The starting design was an 85-residue minibinder of three helices, directed at a MoaD/ThiS family protein from a Candidatus Bathyarchaeota archaeon. Structures and outcomes alike were computed rather than measured, with each effect judged by comparing modelled interfaces.

Target sequence: MTSALIKRFKFQPNKYNAVMVKIKYIGYIASIAGVSEVNIKLEEDVKVYELLPVKDRERIIALVNGKLANWNDYVKDEDTVVFMPIIGGGQCLQ

Starting binder sequence: SEVERLEAESLRLLDERAREMRAGGLSDATPKIQNAILETQFRQLMGNPSLSEEESLRAVIAALRQNIENVRGLIEQKRAEAAAQ

Modelled complex:
């Protein structure tokens, strides 16, 4: 009975060495999403905005593989995507 | 029991979440991301030995409620963008 919820939610199989997208959520984005990082296998290219789990894209910068990305750019497995709040001043906050 | 009540509420929220995602017209990537987020949270909560069963279920319910709010926000944003075009 206690685990009924957990069994009903389909966990993905453990995928050691699978080619995946790594997605990092920075600052308040992580707080709202409830996690700071996820890894997911896409199987097909998706647009950057589809990976953002919260609204208000206008307050957020996306980086793909360390480079500033547009919301309609495509992402594939193996990419690293970082979403961070607009802090002001700079485009590369390394 | 309280545990049974909390389990029933969590299952209701999962069903509500599934209906919201189906009705919202979001891209196929959205369920993948939102499910990965919830899976990560559930594994962390299930692996926390400091939580009683009741405390774990309350935390699961809180995570589900926040996730549903996030999904609703994305649906509203998509609808607002469509109306503006």
């Amino acid at each position: 009975m206690t685990s009924a919820l957990i069994k009903r939610f389909k966990f993905q199989p453990n995928k050691y060495n699978a080619v995946m997208v790594k997605i990092k959520y920075i600052g308040y984005i992580a707080s709202i999403a409830g996690v700071s990082e996820v890894n997911i296998k896409l199987e097909e290219d998706v647009k950057v905005y589809e990976l953002l789990p919260v609204k208000d894209r206008e307050r957020i910068i996306a980086l793909v593989n360390g480079k500033l990305a547009n919301w309609n750019d495509y992402v594939k497995d193996e990419d690293t995507v970082v979403f961070m709040p607009i802090i002001g001043g700079g485009q590369c906050l390394q | 029991s309280e545990v049974e009540r909390l389990e029933a509420e969590s299952l209701r929220l999962l069903d509500e979440r599934a209906r919201e995602m189906r009705a919202g017209g979001l891209s196929d990537a959205t369920p993948k991301i939102q499910n990965a987020i919830l899976e990560t949270q559930f594994r962390q909560l299930m692996g926390n030995p400091s939580l009683s069963e009741e405390e774990s279920l309350r935390a699961v319910i809180a995570a589900l409620r926040q996730n549903i709010e996030n999904v609703r926000g994305l649906i509203e944003q998509k609808r607002a963008e469509a109306a503006a075009q």

The binder's first helix lay against the target's N-terminal segment, with Leu11 and Leu14 on target Leu5 and Asp15 in a salt bridge with target Arg8. The second helix ran from target Glu50 and Pro53, past Val35, to Phe9 and Phe11. The third reached target Leu5, Ile32 and the loop from Pro53 to Arg57. This design was the initial lead, and all mutations were made in the binder.

## Trial 1

Methionine in place of Lys32, with phenylalanine in place of Ile37, sharply decreased predicted affinity. Met32 added target Leu42 to its contact with Ile40, and Phe37 added target Ala33 and Val38. However, binder Gln34 lost its hydrogen bond to the target Pro53 backbone, and binder Gln41 left target Val35. The bulky ring may have displaced its neighbours.

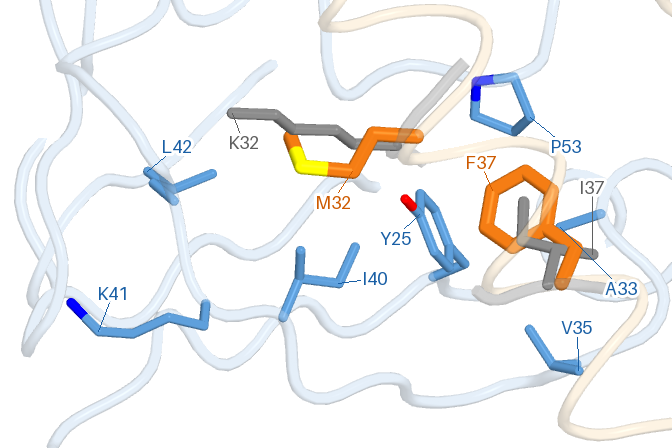
Phe37 and Met32 (orange) and the old side chains (gray), with target residues (blue) including Tyr25, Val35, Ile40 and Pro53. Each close-up shows one of several predicted models, with close polar atoms joined by dashes; the discussion ignores those that don't recur across predictions.

## Trial 2

Tryptophan in place of Ile33 and threonine in place of Glu53 were together predicted to be severely damaging. Ile33 had rested on target Ile40, while Glu53 only grazed target Thr2. The variant could not be placed reliably, so crowding by the large indole ring remained a conjecture.

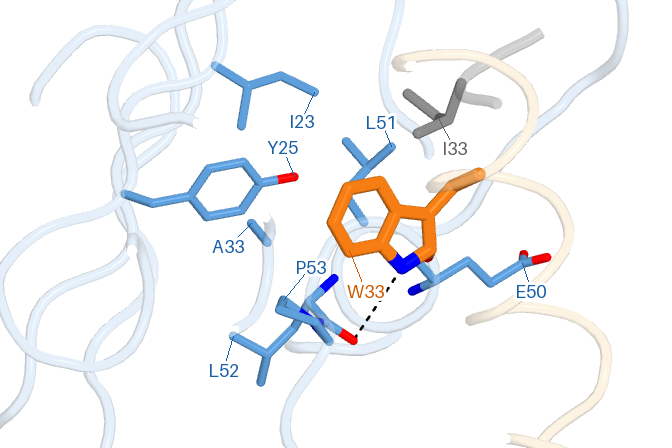
Tryptophan in place of Ile33, with target Tyr25, Leu51 and Pro53.

## Trial 3

With lysine in place of Leu14 and methionine in place of Ile33, predicted affinity decreased. Lys14 hydrogen-bonded to the target Arg8 backbone but gave up target Leu5, and binder Asp15 lost its salt bridge. Met33 moved from target Ile40 to Leu51, Leu52 and Pro53. A positive charge probably fitted poorly between the target's hydrophobic patch and its arginine.

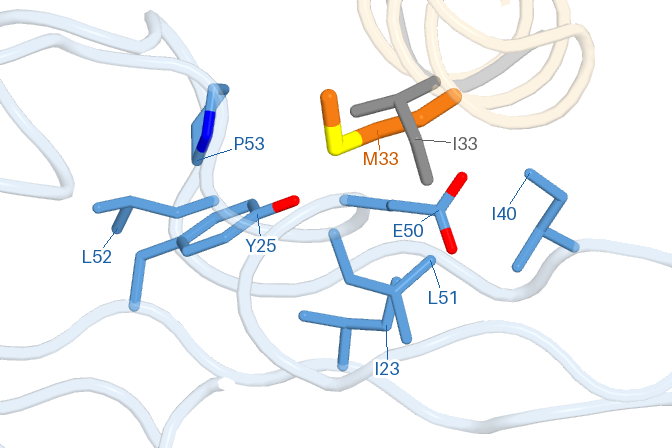
Methionine in place of Ile33, with target Ile40, Leu51, Leu52 and Pro53.

## Trial 4

Alanine in place of Leu11, combined with phenylalanine in place of Ile37, caused a large decrease in predicted affinity. No dependable binding arrangement emerged. Alanine was probably too short to cover target Leu5 and Arg8 as leucine had, although Phe37 could also have been responsible.

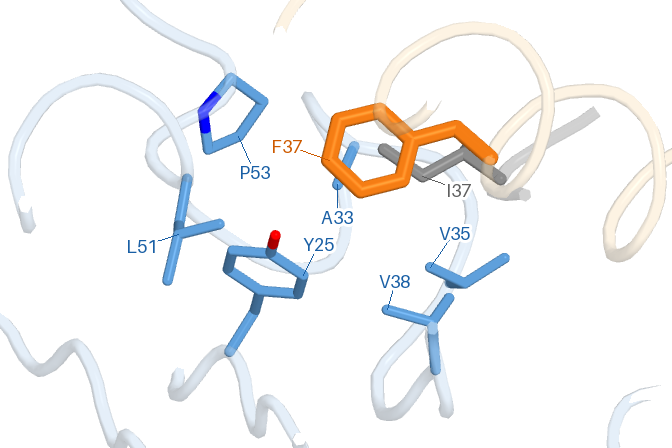
Phenylalanine in place of Ile37, with target Tyr25, Val35 and Pro53.

## Trial 5

Methionine in place of Ala29 and tyrosine in place of Ile37 were predicted to be highly damaging. Tyr37 hydrogen-bonded to target Tyr25 but left Val35, and Met29 kept target Val46 but lost Glu50. Binder Ser27 and Gln34 lost their hydrogen bonds, suggesting that the added bulk unseated this end of the second helix.

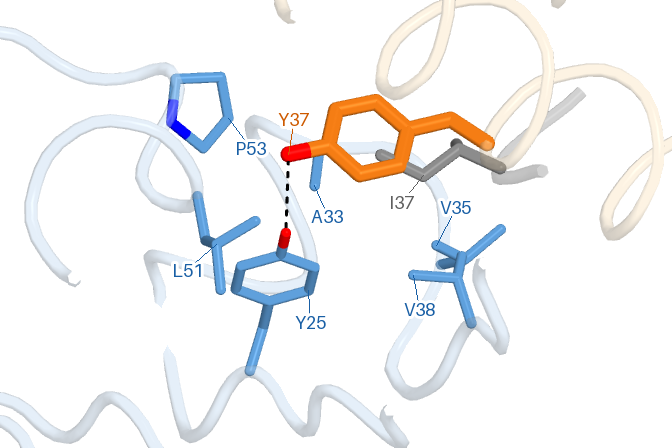
Tyrosine in place of Ile37, with target Tyr25, Ala33, Val38 and Pro53.

## Trial 6

Aspartate in place of Glu7, with isoleucine in place of Glu39, decreased predicted affinity greatly. The shorter Asp7 lost target Met1 and Thr2 and only brushed Ala4. Ile39 kept target Phe9 but lost Phe11 and the hydrogen bond to the Gln12 backbone, which its side chain cannot make. Both positions may have depended on glutamate's reach.

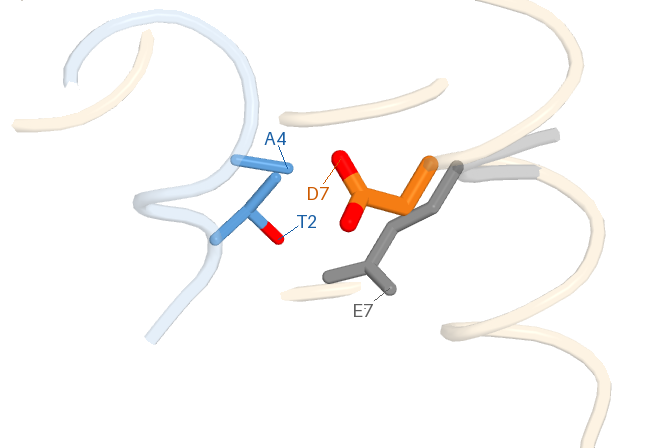
Aspartate in place of Glu7, with target Thr2 and Ala4 and the old binder laid onto the new pose.

## Trial 7

Lysine in place of Arg43 and tryptophan in place of Gln77 brought a steep decrease in predicted affinity. Lys43 did not hold target Phe11, perhaps because it lacked arginine's flat guanidinium group. Trp77 spread over target Tyr49, Leu52, Lys55 and Arg57 but gave up a hydrogen bond to the Asp56 backbone. Binder Ser27 and Ala29 also lost packing against target Glu50.

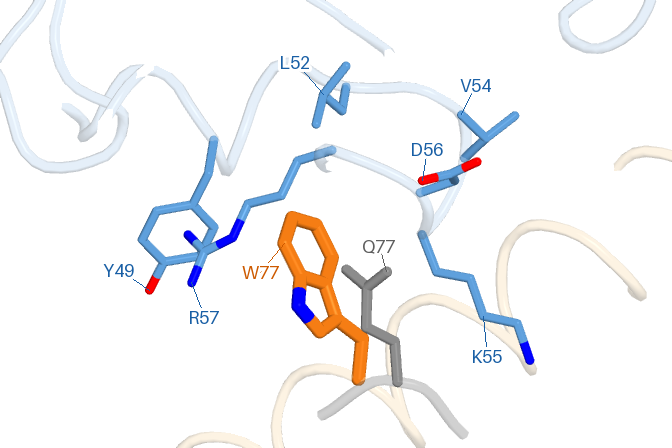
Tryptophan in place of Gln77, with target Tyr49, Leu52, Lys55, Asp56 and Arg57.

## Trial 8

Threonine in place of Glu7, paired with tyrosine in place of Lys32, was predicted to be very damaging. Tyr32 kept target Ile40 and added a hydrogen bond to the Lys41 backbone. Thr7 lost target Met1 and its hydrogen bond to Thr2. As in trial 6, shortening residue 7 was a plausible cause, but it was not tested alone.

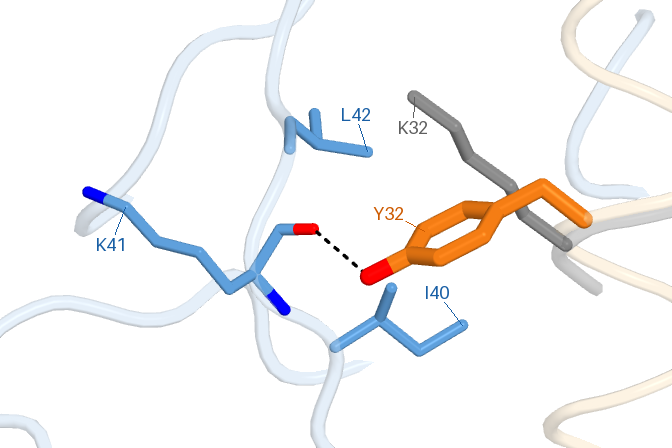
Tyrosine in place of Lys32, with target Ile40, Lys41 and Leu42.

## Trial 9

With methionine in place of Ser10 and aspartate in place of Glu81, predicted affinity decreased. Met10 did not keep serine's contact with target Leu5, and binder Val60 lost that residue too, suggesting disturbed local packing. Asp81 still formed a salt bridge, with target Arg59 instead of Arg57.

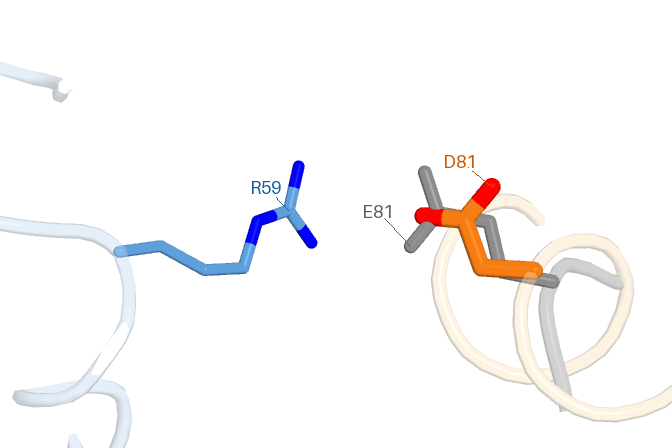
Aspartate in place of Glu81, with target Arg59 and the old binder laid onto the new pose.

## Trial 10

Lysine in place of Ile33 and threonine in place of Glu53 were predicted to be severely damaging. The model gave no trustworthy placement. A charge may have been unwelcome where isoleucine had met target Ile40, but Thr53, shared with trial 2, could explain both results.

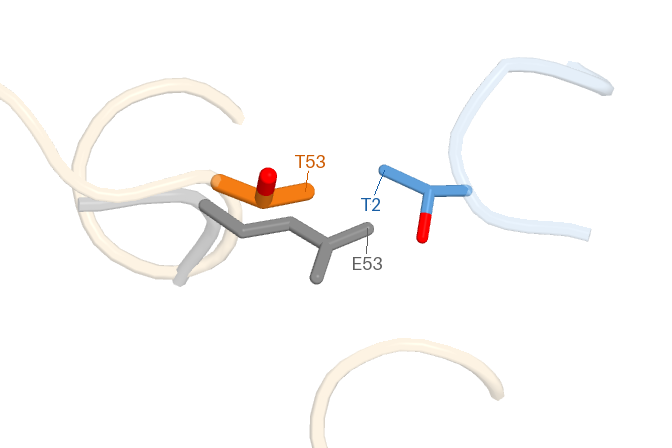
Threonine in place of Glu53, with target Thr2 and the variant laid onto the earlier design's pose.

## Trial 11

Phenylalanine in place of Asn35, with leucine in place of Phe42, decreased predicted affinity. Phe35 settled against target Phe9, which asparagine had only skimmed, while Leu42 kept Phe9 but lost Phe11. The binder shifted, forming new backbone contacts but breaking its salt bridge to target Arg8. Moving the aromatic ring along the helix apparently did not replace its original role.

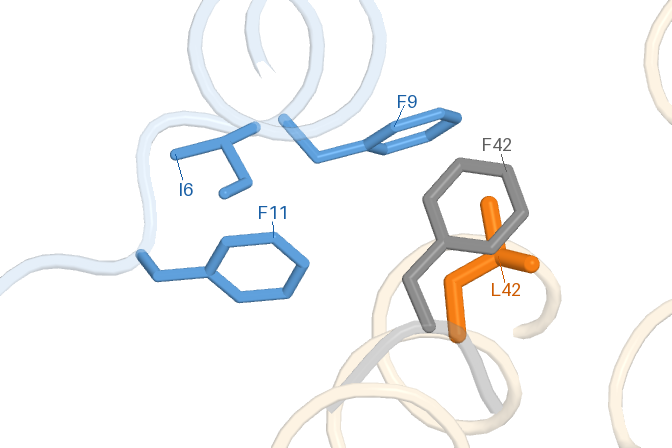
Leucine in place of Phe42, with target Ile6, Phe9 and Phe11.

## Trial 12

Valine in place of Ile33 and aspartate in place of Asn35 increased predicted affinity. Val33 contacted target Leu51 instead of Ile40, while Asp35, like asparagine, scarcely reached target Phe9. Binder Thr30 gained a hydrogen bond to the target Glu50 backbone and binder Ala36 met target Val38, although binder Ala29 left Glu50. The smaller valine may have let the helix sit closer. Both mutations were carried forward in the current lead.

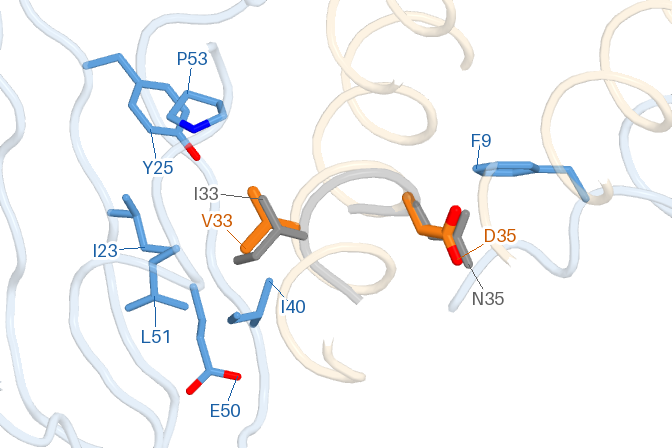
Valine in place of Ile33 and aspartate in place of Asn35, with target Phe9, Ile40, Glu50 and Leu51.

## Trial 13

Asparagine in place of Ser10 and aspartate in place of Gly73 were predicted to be damaging relative to the current lead. Asn10 and Asp73 made fuller contact with target Leu5 and Lys55, respectively. Yet binder Leu11 lost target Ala4, binder Glu39 lost packing on target Gln12, and binder Met46 lost target Phe11. These losses apparently outweighed the local gains.

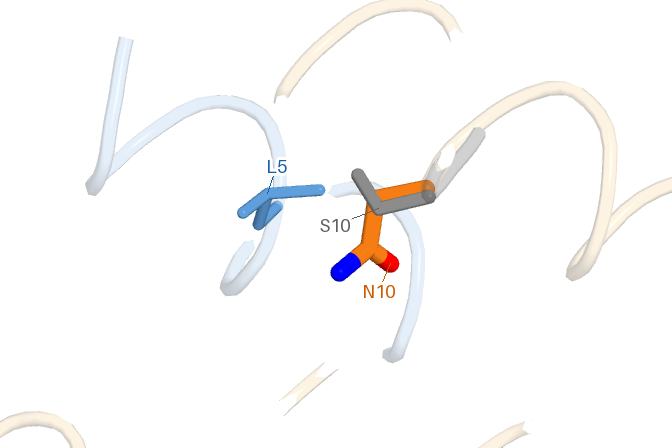
Asparagine in place of Ser10, with target Leu5.

## Trial 14

With phenylalanine in place of Gln34 and aspartate in place of Asn48, predicted affinity increased. Phe34 exchanged a hydrogen bond to the target Pro53 backbone for packing against that proline, a common partner for aromatic rings. Binder Val33 also reached Pro53, and binder Gln41 and Gln66 gained hydrogen bonds to the target backbone, though binder Ile37 left target Tyr25. Residue 48 had no stable contact before or after, making Phe34 the likelier, but unproven, contributor. The current lead took on both mutations.

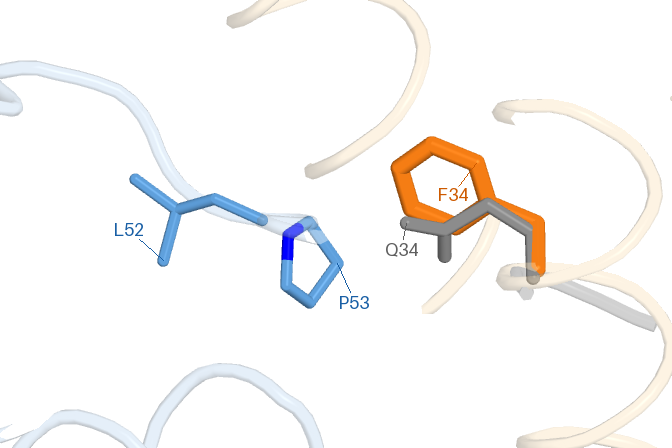
Phenylalanine in place of Gln34, with target Leu52 and Pro53.

## Trial 15

Serine in place of Asp28 and isoleucine in place of Val60 were predicted to be tolerated, with essentially no change. Ser28 removed a negative charge near target Glu44, and Ile60 covered target Leu5 as valine had. The apparent repulsion may have mattered little. Neither mutation was kept.

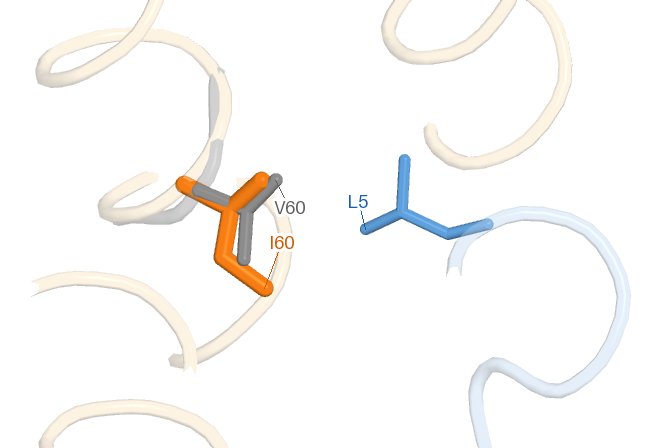
Isoleucine in place of Val60, with target Leu5.

## Trial 16

Arginine in place of Lys32, with valine in place of Gln41, left predicted affinity about the same. Arg32 turned marginal contacts into a hydrogen bond to the target Lys41 backbone. Val41 lost glutamine's hydrogen bond to target Gly34 and most of its packing on Gly34 and Val35. The effects may have cancelled, and the current lead was retained.

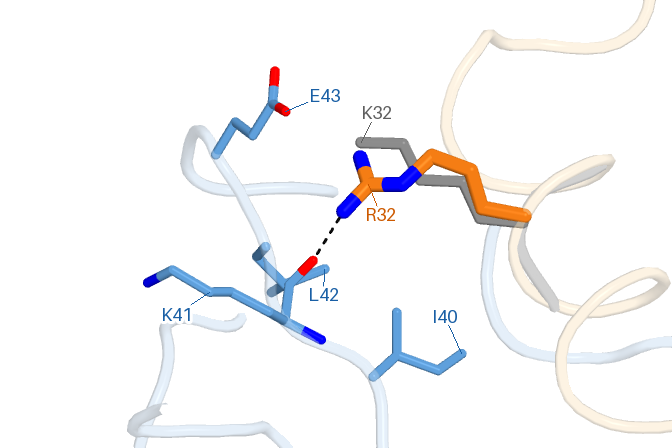
Arginine in place of Lys32, with target Ile40, Lys41 and Glu43.

## Trial 17

Isoleucine in place of Phe34 and glutamate in place of Arg43 decreased predicted affinity. Ile34 made only glancing contact with target Pro53, and binder Val33 lost it as well. Glu43 kept neither the packing on target Phe11 nor the hydrogen bond to the Gln12 backbone. Both sites plausibly preferred a flat group against the target's rings.

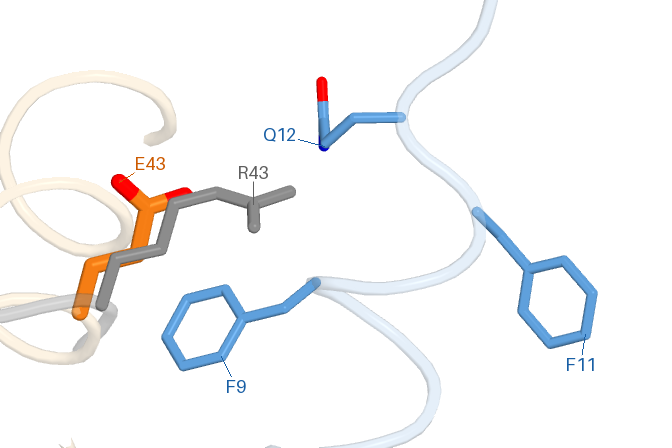
Glutamate in place of Arg43, with target Phe9, Phe11 and Gln12.

## Trial 18

Lysine in place of Phe34 and lysine in place of Glu81 were predicted to be strongly damaging. Neither lysine held a contact, and the binder shifted, with Leu11 and Leu14 leaving target Arg8. Losing the ring on target Pro53 and adding positive charge toward target Arg57 could both have contributed.

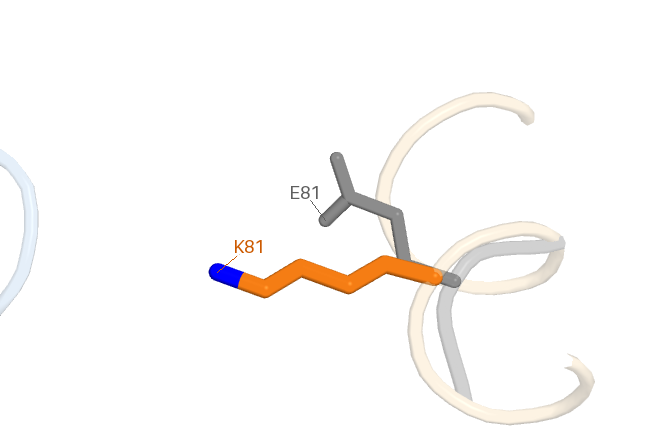
Lysine in place of Glu81, with the old binder laid onto the new pose and no target residue close enough to be drawn.

## The final design

The best design came from trial 14 and differed from the start by Val33, Phe34, Asp35 and Asp48. Its predicted affinity was far higher than the starting design's, and its interface was modelled with confidence.

Final binder sequence: SEVERLEAESLRLLDERAREMRAGGLSDATPKVFDAILETQFRQLMGDPSLSEEESLRAVIAALRQNIENVRGLIEQKRAEAAAQ

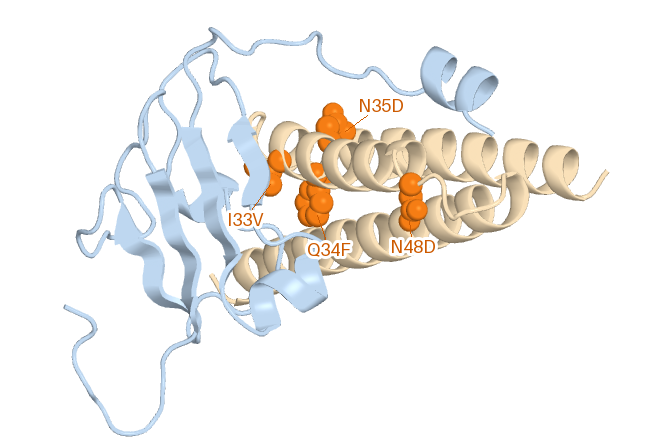
The final complex, with the target pale blue, the binder pale orange and the side chains that differ from the start as orange spheres.

## What the predictions favor

Because mutations came in pairs, preferences at single positions were inferred. Around target Leu51 and Pro53, the predictions favored compact, branched hydrophobic residues at binder positions 33 and 37, with an aromatic ring at 34. At the target's N-terminal segment, they favored binder Leu11 and Leu14 on Leu5, Asp15 opposite Arg8, and Glu39, Phe42 and Arg43 against the surface formed by Phe9 and Phe11. Binder Thr30, Gln66, Asn70 and Gln77 added hydrogen bonds to the target backbone, while positions 28 and 60 appeared permissive.

The predictions argued against aromatic rings at binder position 37, long or bulky side chains at 33, lysine at 14 or 34, shortening Glu7 or Leu11, and replacing Arg43. Larger side chains often gained local contacts while others were lost, so the target appeared to reward a close fit along the whole second helix more than added bulk.